# Substitutions in an antibody Fv against a bacterial N-acetyltransferase domain

The antibody covered a surface near the C-terminal end of the target sequence, from a bacterial N-acetyltransferase domain-containing protein. This patch combined a helix face with loops and strands, mixing hydrophobic side chains, charges and exposed backbone. All structures and binding changes described here were computed, not measured.

Target sequence: MMIEVVNVTFEGENEQHIRSIRERVFINEQATSPEIEFDGLDNVAMHSLILCNGKPVGTGRILTDGHIGRIAILSDFRGQGLGAKIVLSLVQEAENKGYPRVYLGAQKHAIDFYVKLGFMPFGDEFLSAGIVHLSMEKTLR

Starting Fv: VH: QVQLVQSGAEVKKPGASVKVSCKAFGYNFKSYNYHWVRQAPGQGLEWVGWIYAQIGFAKYAQKFQGRVTMTRDTSISTAYMELSRLRSDDTAVYYCARMIKRGSDRGLDVWGQGTMVTVSS VL: DIQMTQSPSSVSASVGDRVTIACRASQDIKFQLNWYQQRPGKAPQLLIYAADILQSGVPSRFSGSGSGTDFTLTINSLQPEDFATYYCQQSYDVLWTFGGGTKLEIK

Backbone model:
């Protein structure tokens, strides 16, 4: 199985792939409202696509302030470390652009995963789409 | 005003456990990570682990894995470190310290006074 | 674990001297290096964080420099109260480590 990660902008075919994956994972599977999922920031964000044998199966995005979010992997491709590859790709892009840090919201069960990638918790717990999250950050300086 | 105050000195036998407390004053306790650092007599500083007070998530140095537990009680602004199956080489001053809250900065800016734990038969 | 090596282990110097203390990390830790001062019988105190940022209240005669694997603490115009042990510590990994310390003795 050939795995490829590419950084893309939110336009053309890439927009279609990103929308399809996020709709399947967040809207259909997790019942997130479309207005929450598509918040108007995608056009100014950087995105990552992960492809399996040329087929887009996952995505993530990073905002200009270092916020990593919208990490989604199609259900048949989970449990293979693809989420980690997306996060590492976005972190690398942030380093290349000179960002001082990156941050994200982690569900409780994923905190140890992000700690192993060099993130540390900060701030209060918060709800997002009815699920408890904790902010985590990684310094790039 | 901002300070960490630790529990008093302890004398323990080998095989026992000790629980050291660290109470915060003058700031919002649960918004910080707390680290435990020990120092054997005449020796350097040794990192034991950290806990994030808001949710109680903790990580420990490999050397202490399985013998140390870090907890907290946010209602009384207190962090705890418990070390079990004590040995004579666990004799040390145990410090608690607060990590800087700034995003990319991770130094320990407020320290407790230290708690001497003596393990002797 | 990331190993932190300090040198020298001890140094003797006179009031007014310039002293430098070195710290080396076993891998690239970017700027995520802290320096602490510990006076005899006291808890450590943060001097410098993020390699080169002075903690509030620390005299300007202290400075930090370096990045990656090699770091330096400099004390310009040594004062009697600077008699202490100095520790570097990496905060790059979630599992922290300290250097072995450098004891500064006043001649």
């Amino acid at each position: 199985m050939m795995i490829e990660v590419v950084n893309v902008t939110f336009e053309g075919e890439n927009e279609q792939h990103i929308r399809s994956i996020r709709e399947r994972v967040f809207i259909n599977e997790q019942a997130t409202s479309p207005e929450i999922e598509f918040d108007g920031l995608d056009n100014v964000a950087m995105h990552s696509l992960i492809l399996c044998n040329g087929k887009p199966v996952g995505t993530g995005r990073i905002l200009t302030d270092g916020h990593i979010g919208r990490i989604a992997i199609l259900s048949d491709f989970r449990g293979q470390g693809l989420g980690a590859k997306i996060v590492l790709s976005l972190v690398q892009e942030a380093e290349n652009k000179g960002y001082p840090r990156v941050y994200l919201g982690a569900q409780k069960h994923a905190i140890d995963f992000y700690v192993k990638l060099g993130f540390m918790p900060f701030g209060d717990e918060f709800l997002s789409a009815g699920i408890v999250h904790l902010s985590m950050e990684k310094t790039l300086r | 005003q901002v300070q960490l105050v630790q529990s008093g000195a302890e004398v323990k036998k080998p095989g026992a456990s000790v629980k050291v407390s660290c109470k915060a004053f003058g700031y919002n306790f649960k918004s910080y990570n707390y680290h435990w650092v020990r120092q054997a007599p005449g020796q350097g500083l040794e990192w034991v682990g950290w806990i994030y007070a808001q949710i109680g998530f903790a990580k420990y140095a490999q050397k202490f894995q399985g013998r140390v537990t870090m907890t907290r009680d946010t209602s009384i602004s207190t962090a705890y470190m418990e070390l079990s199956r004590l040995r004579s080489d666990d004799t040390a001053v145990y410090y608690c310290a607060r990590m800087i809250k700034r995003g990319s900065d991770r130094g320990l800016d407020v320290w407790g006074q230290g708690t001497m734990v003596t393990v002797s038969s | 674990d990331i190993q932190m090596t300090q040198s020298p282990s001890s140094v003797s110097a006179s009031v007014g001297d310039r002293v430098t203390i070195a710290c080396r990390a076993s891998q690239d830790i970017k700027f995520q290096l802290n320096w602490y001062q510990q006076r005899p019988g006291k808890a450590p105190q943060l001097l410098i964080y993020a390699a080169d940022i002075l903690q509030s209240g620390v005299p300007s005669r202290f400075s930090g420099s370096g990045s990656g694997t090699d770091f330096t603490l400099t004390i310009n115009s040594l004062q009697p109260e600077d008699f202490a042990t100095y520790y570097c510590q990496q905060s790059y990994d979630v599992l922290w480590t300290f250097g072995g310390g450098t004891k500064l003795e006043i001649k």

The prefixes H: and L: mark the binder's heavy and light chains, and unprefixed residues belong to the target. Numbering is sequential along each chain. Each trial modified the template, meaning the best design up to that point.

## Trial 1: L:Phe31Arg

L:Phe31Arg replaced a CDR-L1 ring that lay against the target's Arg141. The variant was predicted to bind more tightly and became the template. The arginine only grazed Arg141, but H:Lys101 gained contact with Phe122 and a salt bridge to Glu137, while L:Lys30 reached Leu140. The benefit may therefore have been indirect.

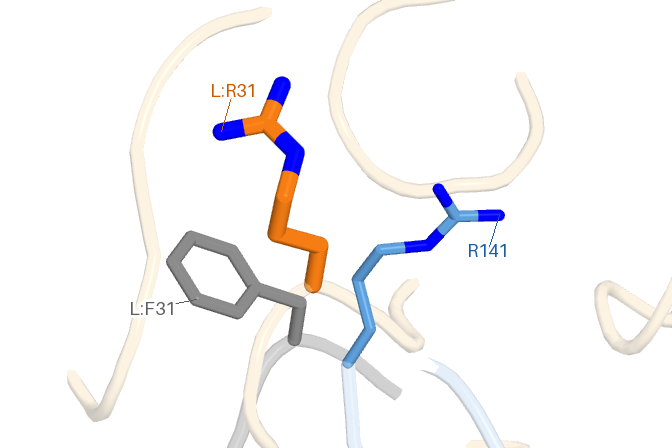
L:Phe31Arg beside Arg141, with the old side chain gray, the new one orange and the target blue. Dashes in these pictures mark polar contacts in a single prediction; only those that persist from model to model count as bonds in the text.

## Trial 2: H:Lys59His + H:Arg106His

Histidines replaced H:Lys59, which touched Val115, and H:Arg106, which rested on Met120 and paired with Glu137. This design ranked lower and was dropped. Both hydrophobic contacts survived, but the salt bridge did not. A shorter, mostly neutral histidine probably suited Glu137 less well, although neither substitution was tested alone.

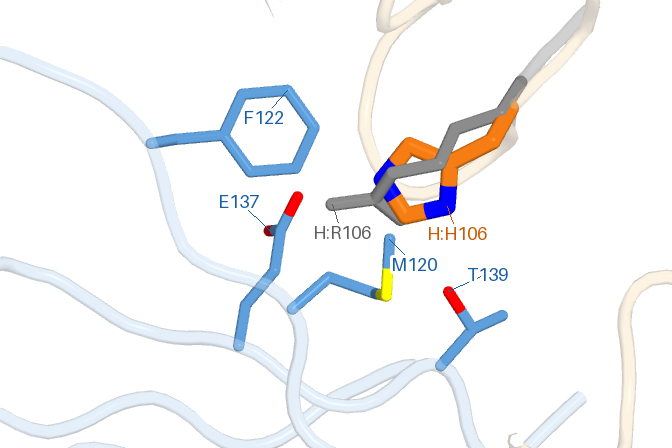
H:Arg106His with Met120, Phe122, Glu137 and Thr139.

## Trial 3: L:Tyr92Ser

L:Tyr92Ser removed a CDR-L3 ring that only brushed Thr139. The calculation disfavored it, so the tyrosine stayed. Serine made no stable target contact, and both H:Lys101 and H:Arg106 lost their salt bridges to Glu137, despite new hydrogen bonds to the target backbone. The tyrosine may have braced CDR-H3.

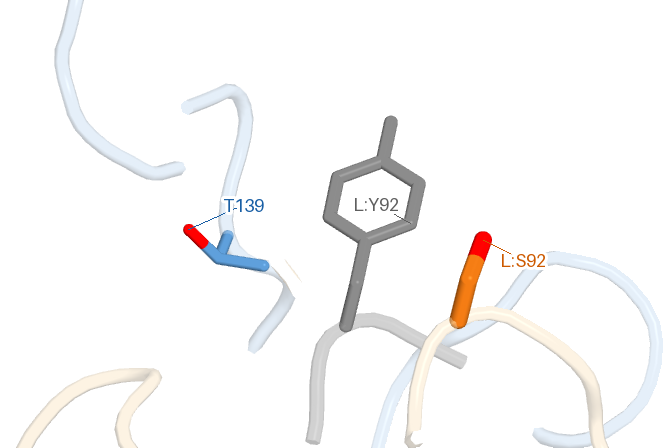
L:Tyr92Ser near Thr139.

## Trial 4: H:Ile55Met + H:Phe57Leu

This pair altered CDR-H2, where H:Ile55 touched Glu125 and Leu134, and H:Phe57 covered the helix residues Ile111, Asp112 and Val115. It was predicted to bind much more weakly and was discarded. Methionine contacted Ile111 and Leu134, while leucine met Ile111 and Pro121. Reduced coverage of the helix was a plausible cause, though this trial could not separate the substitutions.

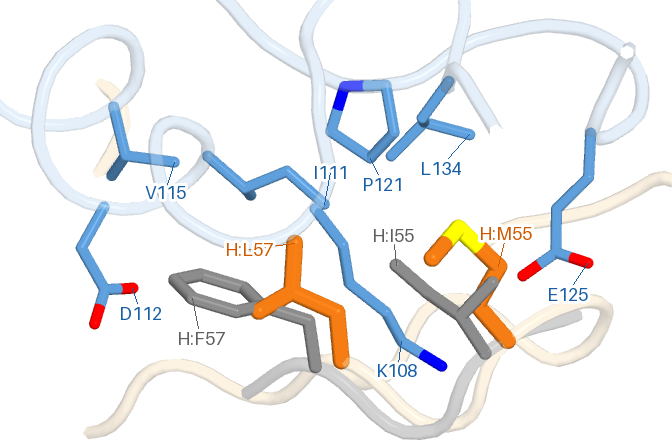
H:Ile55Met + H:Phe57Leu with Ile111, Asp112, Val115, Pro121, Glu125 and Leu134.

## Trial 5: H:Ser104Ile

H:Ser104Ile changed a CDR-H3 serine that touched and hydrogen-bonded to Thr139. It was predicted to be advantageous and was carried forward. Isoleucine reached Pro100 and Arg101 as well as Thr139, to which its backbone made a hydrogen bond. Elsewhere, H:Gln54 bonded to the Glu125 backbone. The larger, nonpolar side chain probably buried surface that serine had left open.

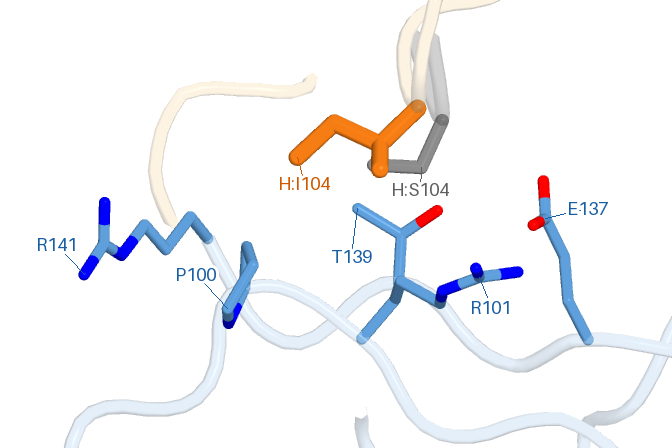
H:Ser104Ile among Pro100, Arg101, Glu137, Thr139 and Arg141.

## Trial 6: H:Phe57Leu

H:Phe57Leu, now alone, removed the ring spanning Ile111, Asp112 and Val115. The design ranked far lower, and the template stood. Leucine again touched Ile111 and Pro121, while H:Trp50 lost Val115 and H:Tyr52 lost Leu134. The broad ring apparently helped seat CDR-H2, and its loss could have been enough to explain trial 4.

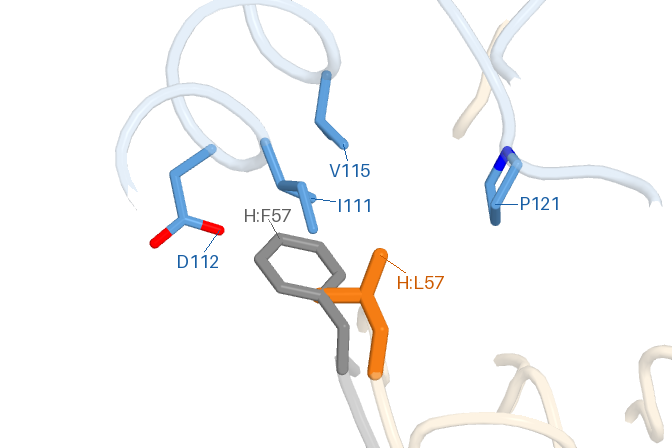
H:Phe57Leu with Ile111, Asp112, Val115 and Pro121.

## Trial 7: H:Arg106Phe + H:Gly107Thr

Phenylalanine replaced H:Arg106, which contacted Met120 and formed a salt bridge with Glu137, and threonine replaced H:Gly107, which had no lasting target contact. The pair was favored by the calculation and entered the template. The ring lay against Met120 and Phe122, while threonine stayed off the target. H:Ser31, H:Asn33 and H:Tyr52 gained hydrogen bonds along the Pro121–Asp124 loop. Hydrophobic packing may have outweighed the lost salt bridge, but threonine could also have helped by restricting CDR-H3.

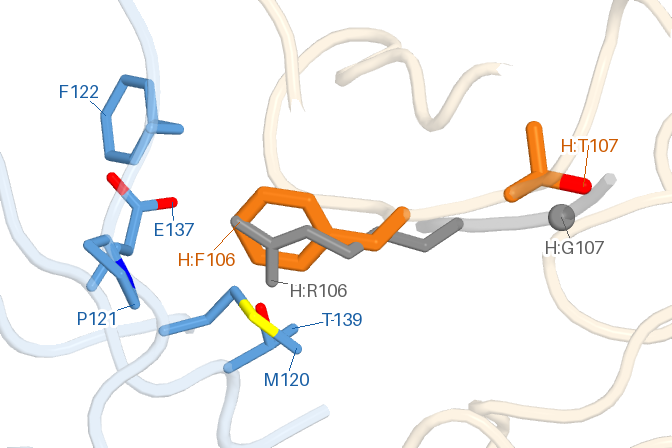
H:Arg106Phe + H:Gly107Thr with Met120, Pro121, Phe122, Glu137 and Thr139.

## Trial 8: H:Ile104Ser + L:Val94Pro

Serine returned in place of H:Ile104, which touched Pro100, Arg101, Thr139 and Arg141, and proline replaced L:Val94, which touched Gly118 and Met120. The pair was predicted to be tolerated, with no clear gain, and was not kept. Serine lost Pro100 and Arg141 but hydrogen-bonded to Glu137, and proline traded Met120 for Val115. Given trial 5, the new bond or the proline may have offset the lost packing.

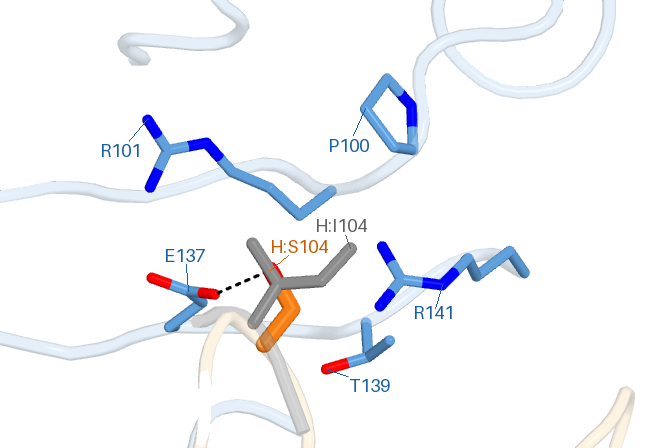
H:Ile104Ser among Pro100, Arg101, Glu137, Thr139 and Arg141.

## Trial 9: H:Ser31Lys

H:Ser31Lys changed a CDR-H1 residue that hydrogen-bonded to Asp124. It ranked about the same, so serine remained. Lysine formed a salt bridge with Asp124 and a backbone hydrogen bond with Gly123. The cost of desolvating and ordering a long, charged side chain may have cancelled these gains.

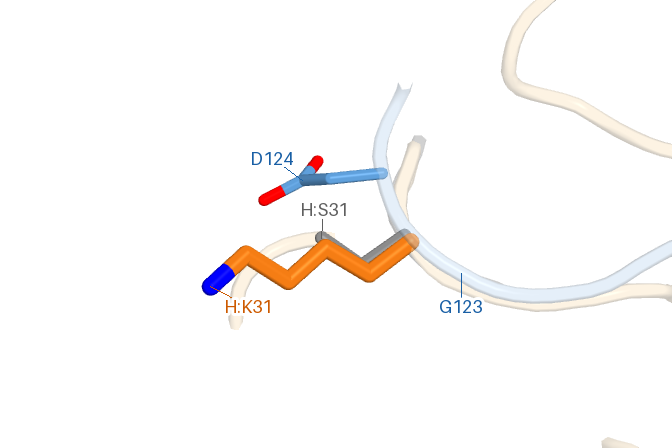
H:Ser31Lys beside Gly123 and Asp124.

## Trial 10: H:Asn33Phe

H:Asn33Phe put a ring where asparagine had hydrogen-bonded to the Pro121 backbone. It was predicted to be severely damaging and was rejected. The modelled complex was too uncertain for new contacts to be assigned. Phenylalanine's side chain could not supply that bond and might have crowded the target loop, but this remained conjecture.

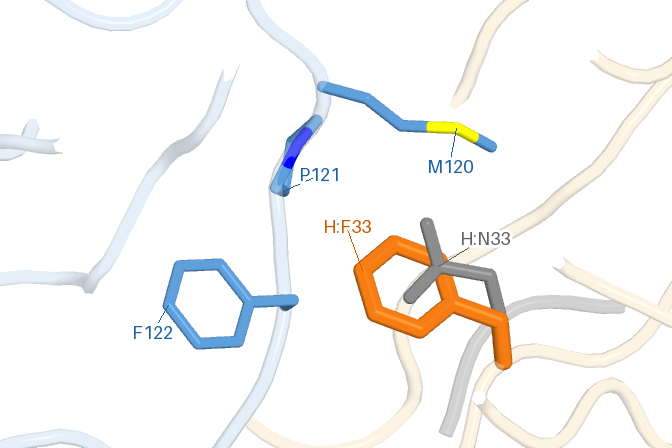
H:Asn33Phe with Met120, Pro121 and Phe122.

## Trial 11: H:Phe106Ile

H:Phe106Ile exchanged the ring on Met120 and Phe122 for a branched aliphatic group. Predicted binding was weaker, and phenylalanine was retained. Isoleucine scarcely reached Met120 and lost Phe122, suggesting that this position needed size and shape as well as hydrophobicity.

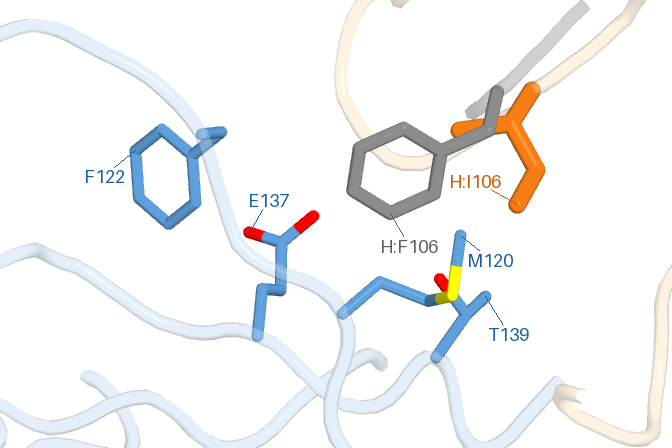
H:Phe106Ile with Met120, Phe122, Glu137 and Thr139.

## Trial 12: H:Asn33Thr

H:Asn33Thr replaced the amide bonded to the Pro121 backbone. The variant ranked roughly level with the template, which stayed unchanged. Threonine made only glancing contact with Pro121, and salt bridges from H:Asp105 to Arg141 and from L:Lys30 to Glu95 disappeared, while L:Gln32 gained a bond to the Thr139 backbone. These contacts did not readily explain the tie. Alongside trial 10, it suggested that small size mattered more than asparagine's hydrogen bond.

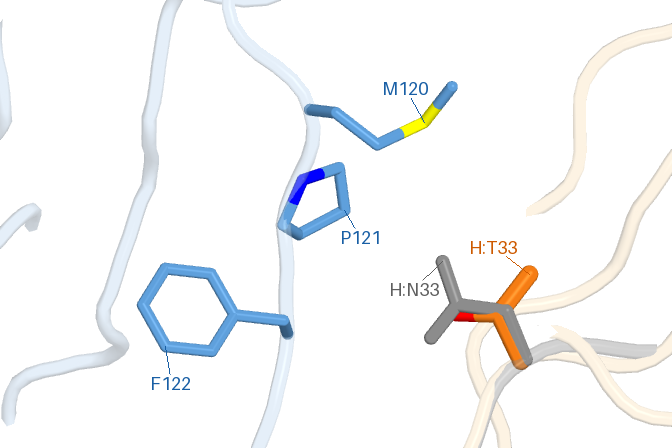
H:Asn33Thr with Met120, Pro121 and Phe122.

## Trial 13: H:Lys101Ile + H:Ile104Leu

Isoleucine replaced H:Lys101, which touched Phe122 and paired with Glu137 near the like-charged Arg101. Leucine replaced H:Ile104, which contacted Pro100, Arg101, Thr139 and Arg141. The calculation strongly disfavored the pair, and it was dropped. H:Ile101 kept only Phe122, H:Leu104 stopped packing against Thr139 but retained its backbone bond, and CDR-L1 lost contacts with Leu140 and Arg141. Removing the remaining salt bridge to Glu137 was a likely cost, although leucine's different branching may have contributed.

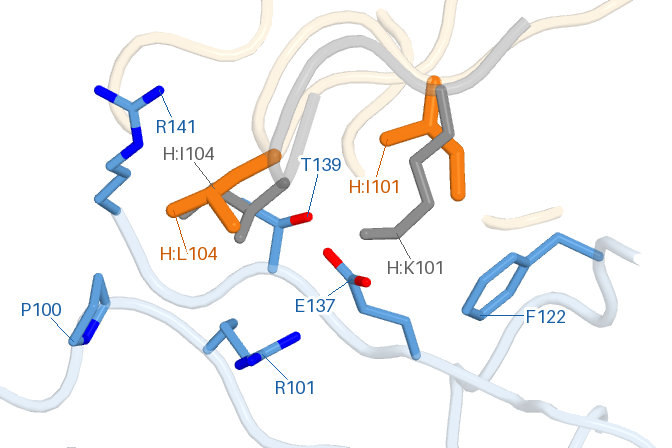
H:Lys101Ile + H:Ile104Leu with Pro100, Arg101, Phe122, Glu137, Thr139 and Arg141.

## Trial 14: H:Ile55Gln

H:Ile55Gln placed an amide where isoleucine lay against Lys108 and Leu134. It ranked lower and was not adopted. Glutamine kept both contacts and added Ile111, but H:Tyr52 lost its bond to the Phe122 backbone and H:Lys59 its salt bridge to Asp112. A polar group probably fitted these largely nonpolar surroundings less well.

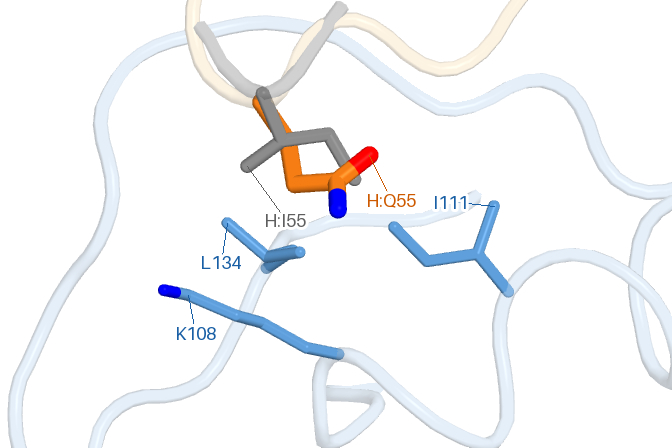
H:Ile55Gln with Lys108, Ile111 and Leu134.

## The final design

The best design came from trial 7 and carried L:Phe31Arg + H:Ser104Ile + H:Arg106Phe + H:Gly107Thr. It ranked far above the starting Fv, and its interface was predicted with confidence.

Final Fv: VH: QVQLVQSGAEVKKPGASVKVSCKAFGYNFKSYNYHWVRQAPGQGLEWVGWIYAQIGFAKYAQKFQGRVTMTRDTSISTAYMELSRLRSDDTAVYYCARMIKRGIDFTLDVWGQGTMVTVSS VL: DIQMTQSPSSVSASVGDRVTIACRASQDIKRQLNWYQQRPGKAPQLLIYAADILQSGVPSRFSGSGSGTDFTLTINSLQPEDFATYYCQQSYDVLWTFGGGTKLEIK

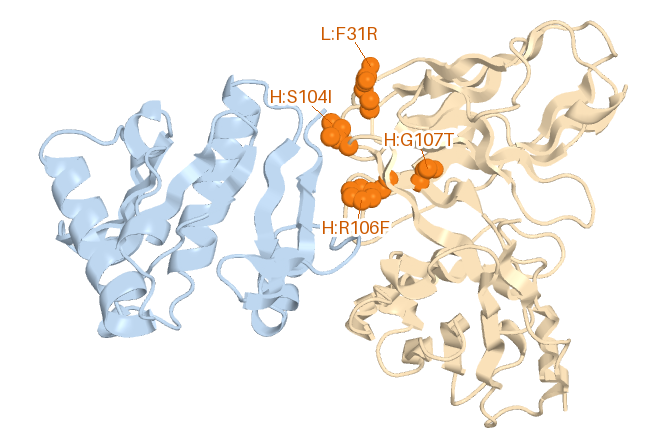
The final complex, with the target pale blue, the binder pale orange and side chains differing from the start as orange spheres.

## What the target wanted from a binder

The predictions favored aromatic rings at two sites: H:Phe57 across the Ile111–Val115 helix face, and H:Phe106 against Met120 and Phe122, the latter introduced together with H:Thr107. H:Trp50 and H:Tyr52 also covered the Pro121 loop but were never varied. Isoleucine suited H:55 and H:104, although serine at H:104 was tolerated alongside L:Pro94. A positive charge at H:101, facing Glu137, appeared useful on the evidence of one paired trial. Arginine was preferred to phenylalanine at L:31, and tyrosine to serine at L:92, both perhaps for indirect reasons. H:33 accepted asparagine or threonine, and H:31 serine or lysine.

The calculation argued against swapping either key ring for a smaller aliphatic side chain, adding a bulky ring at H:33, or placing a polar amide at H:55.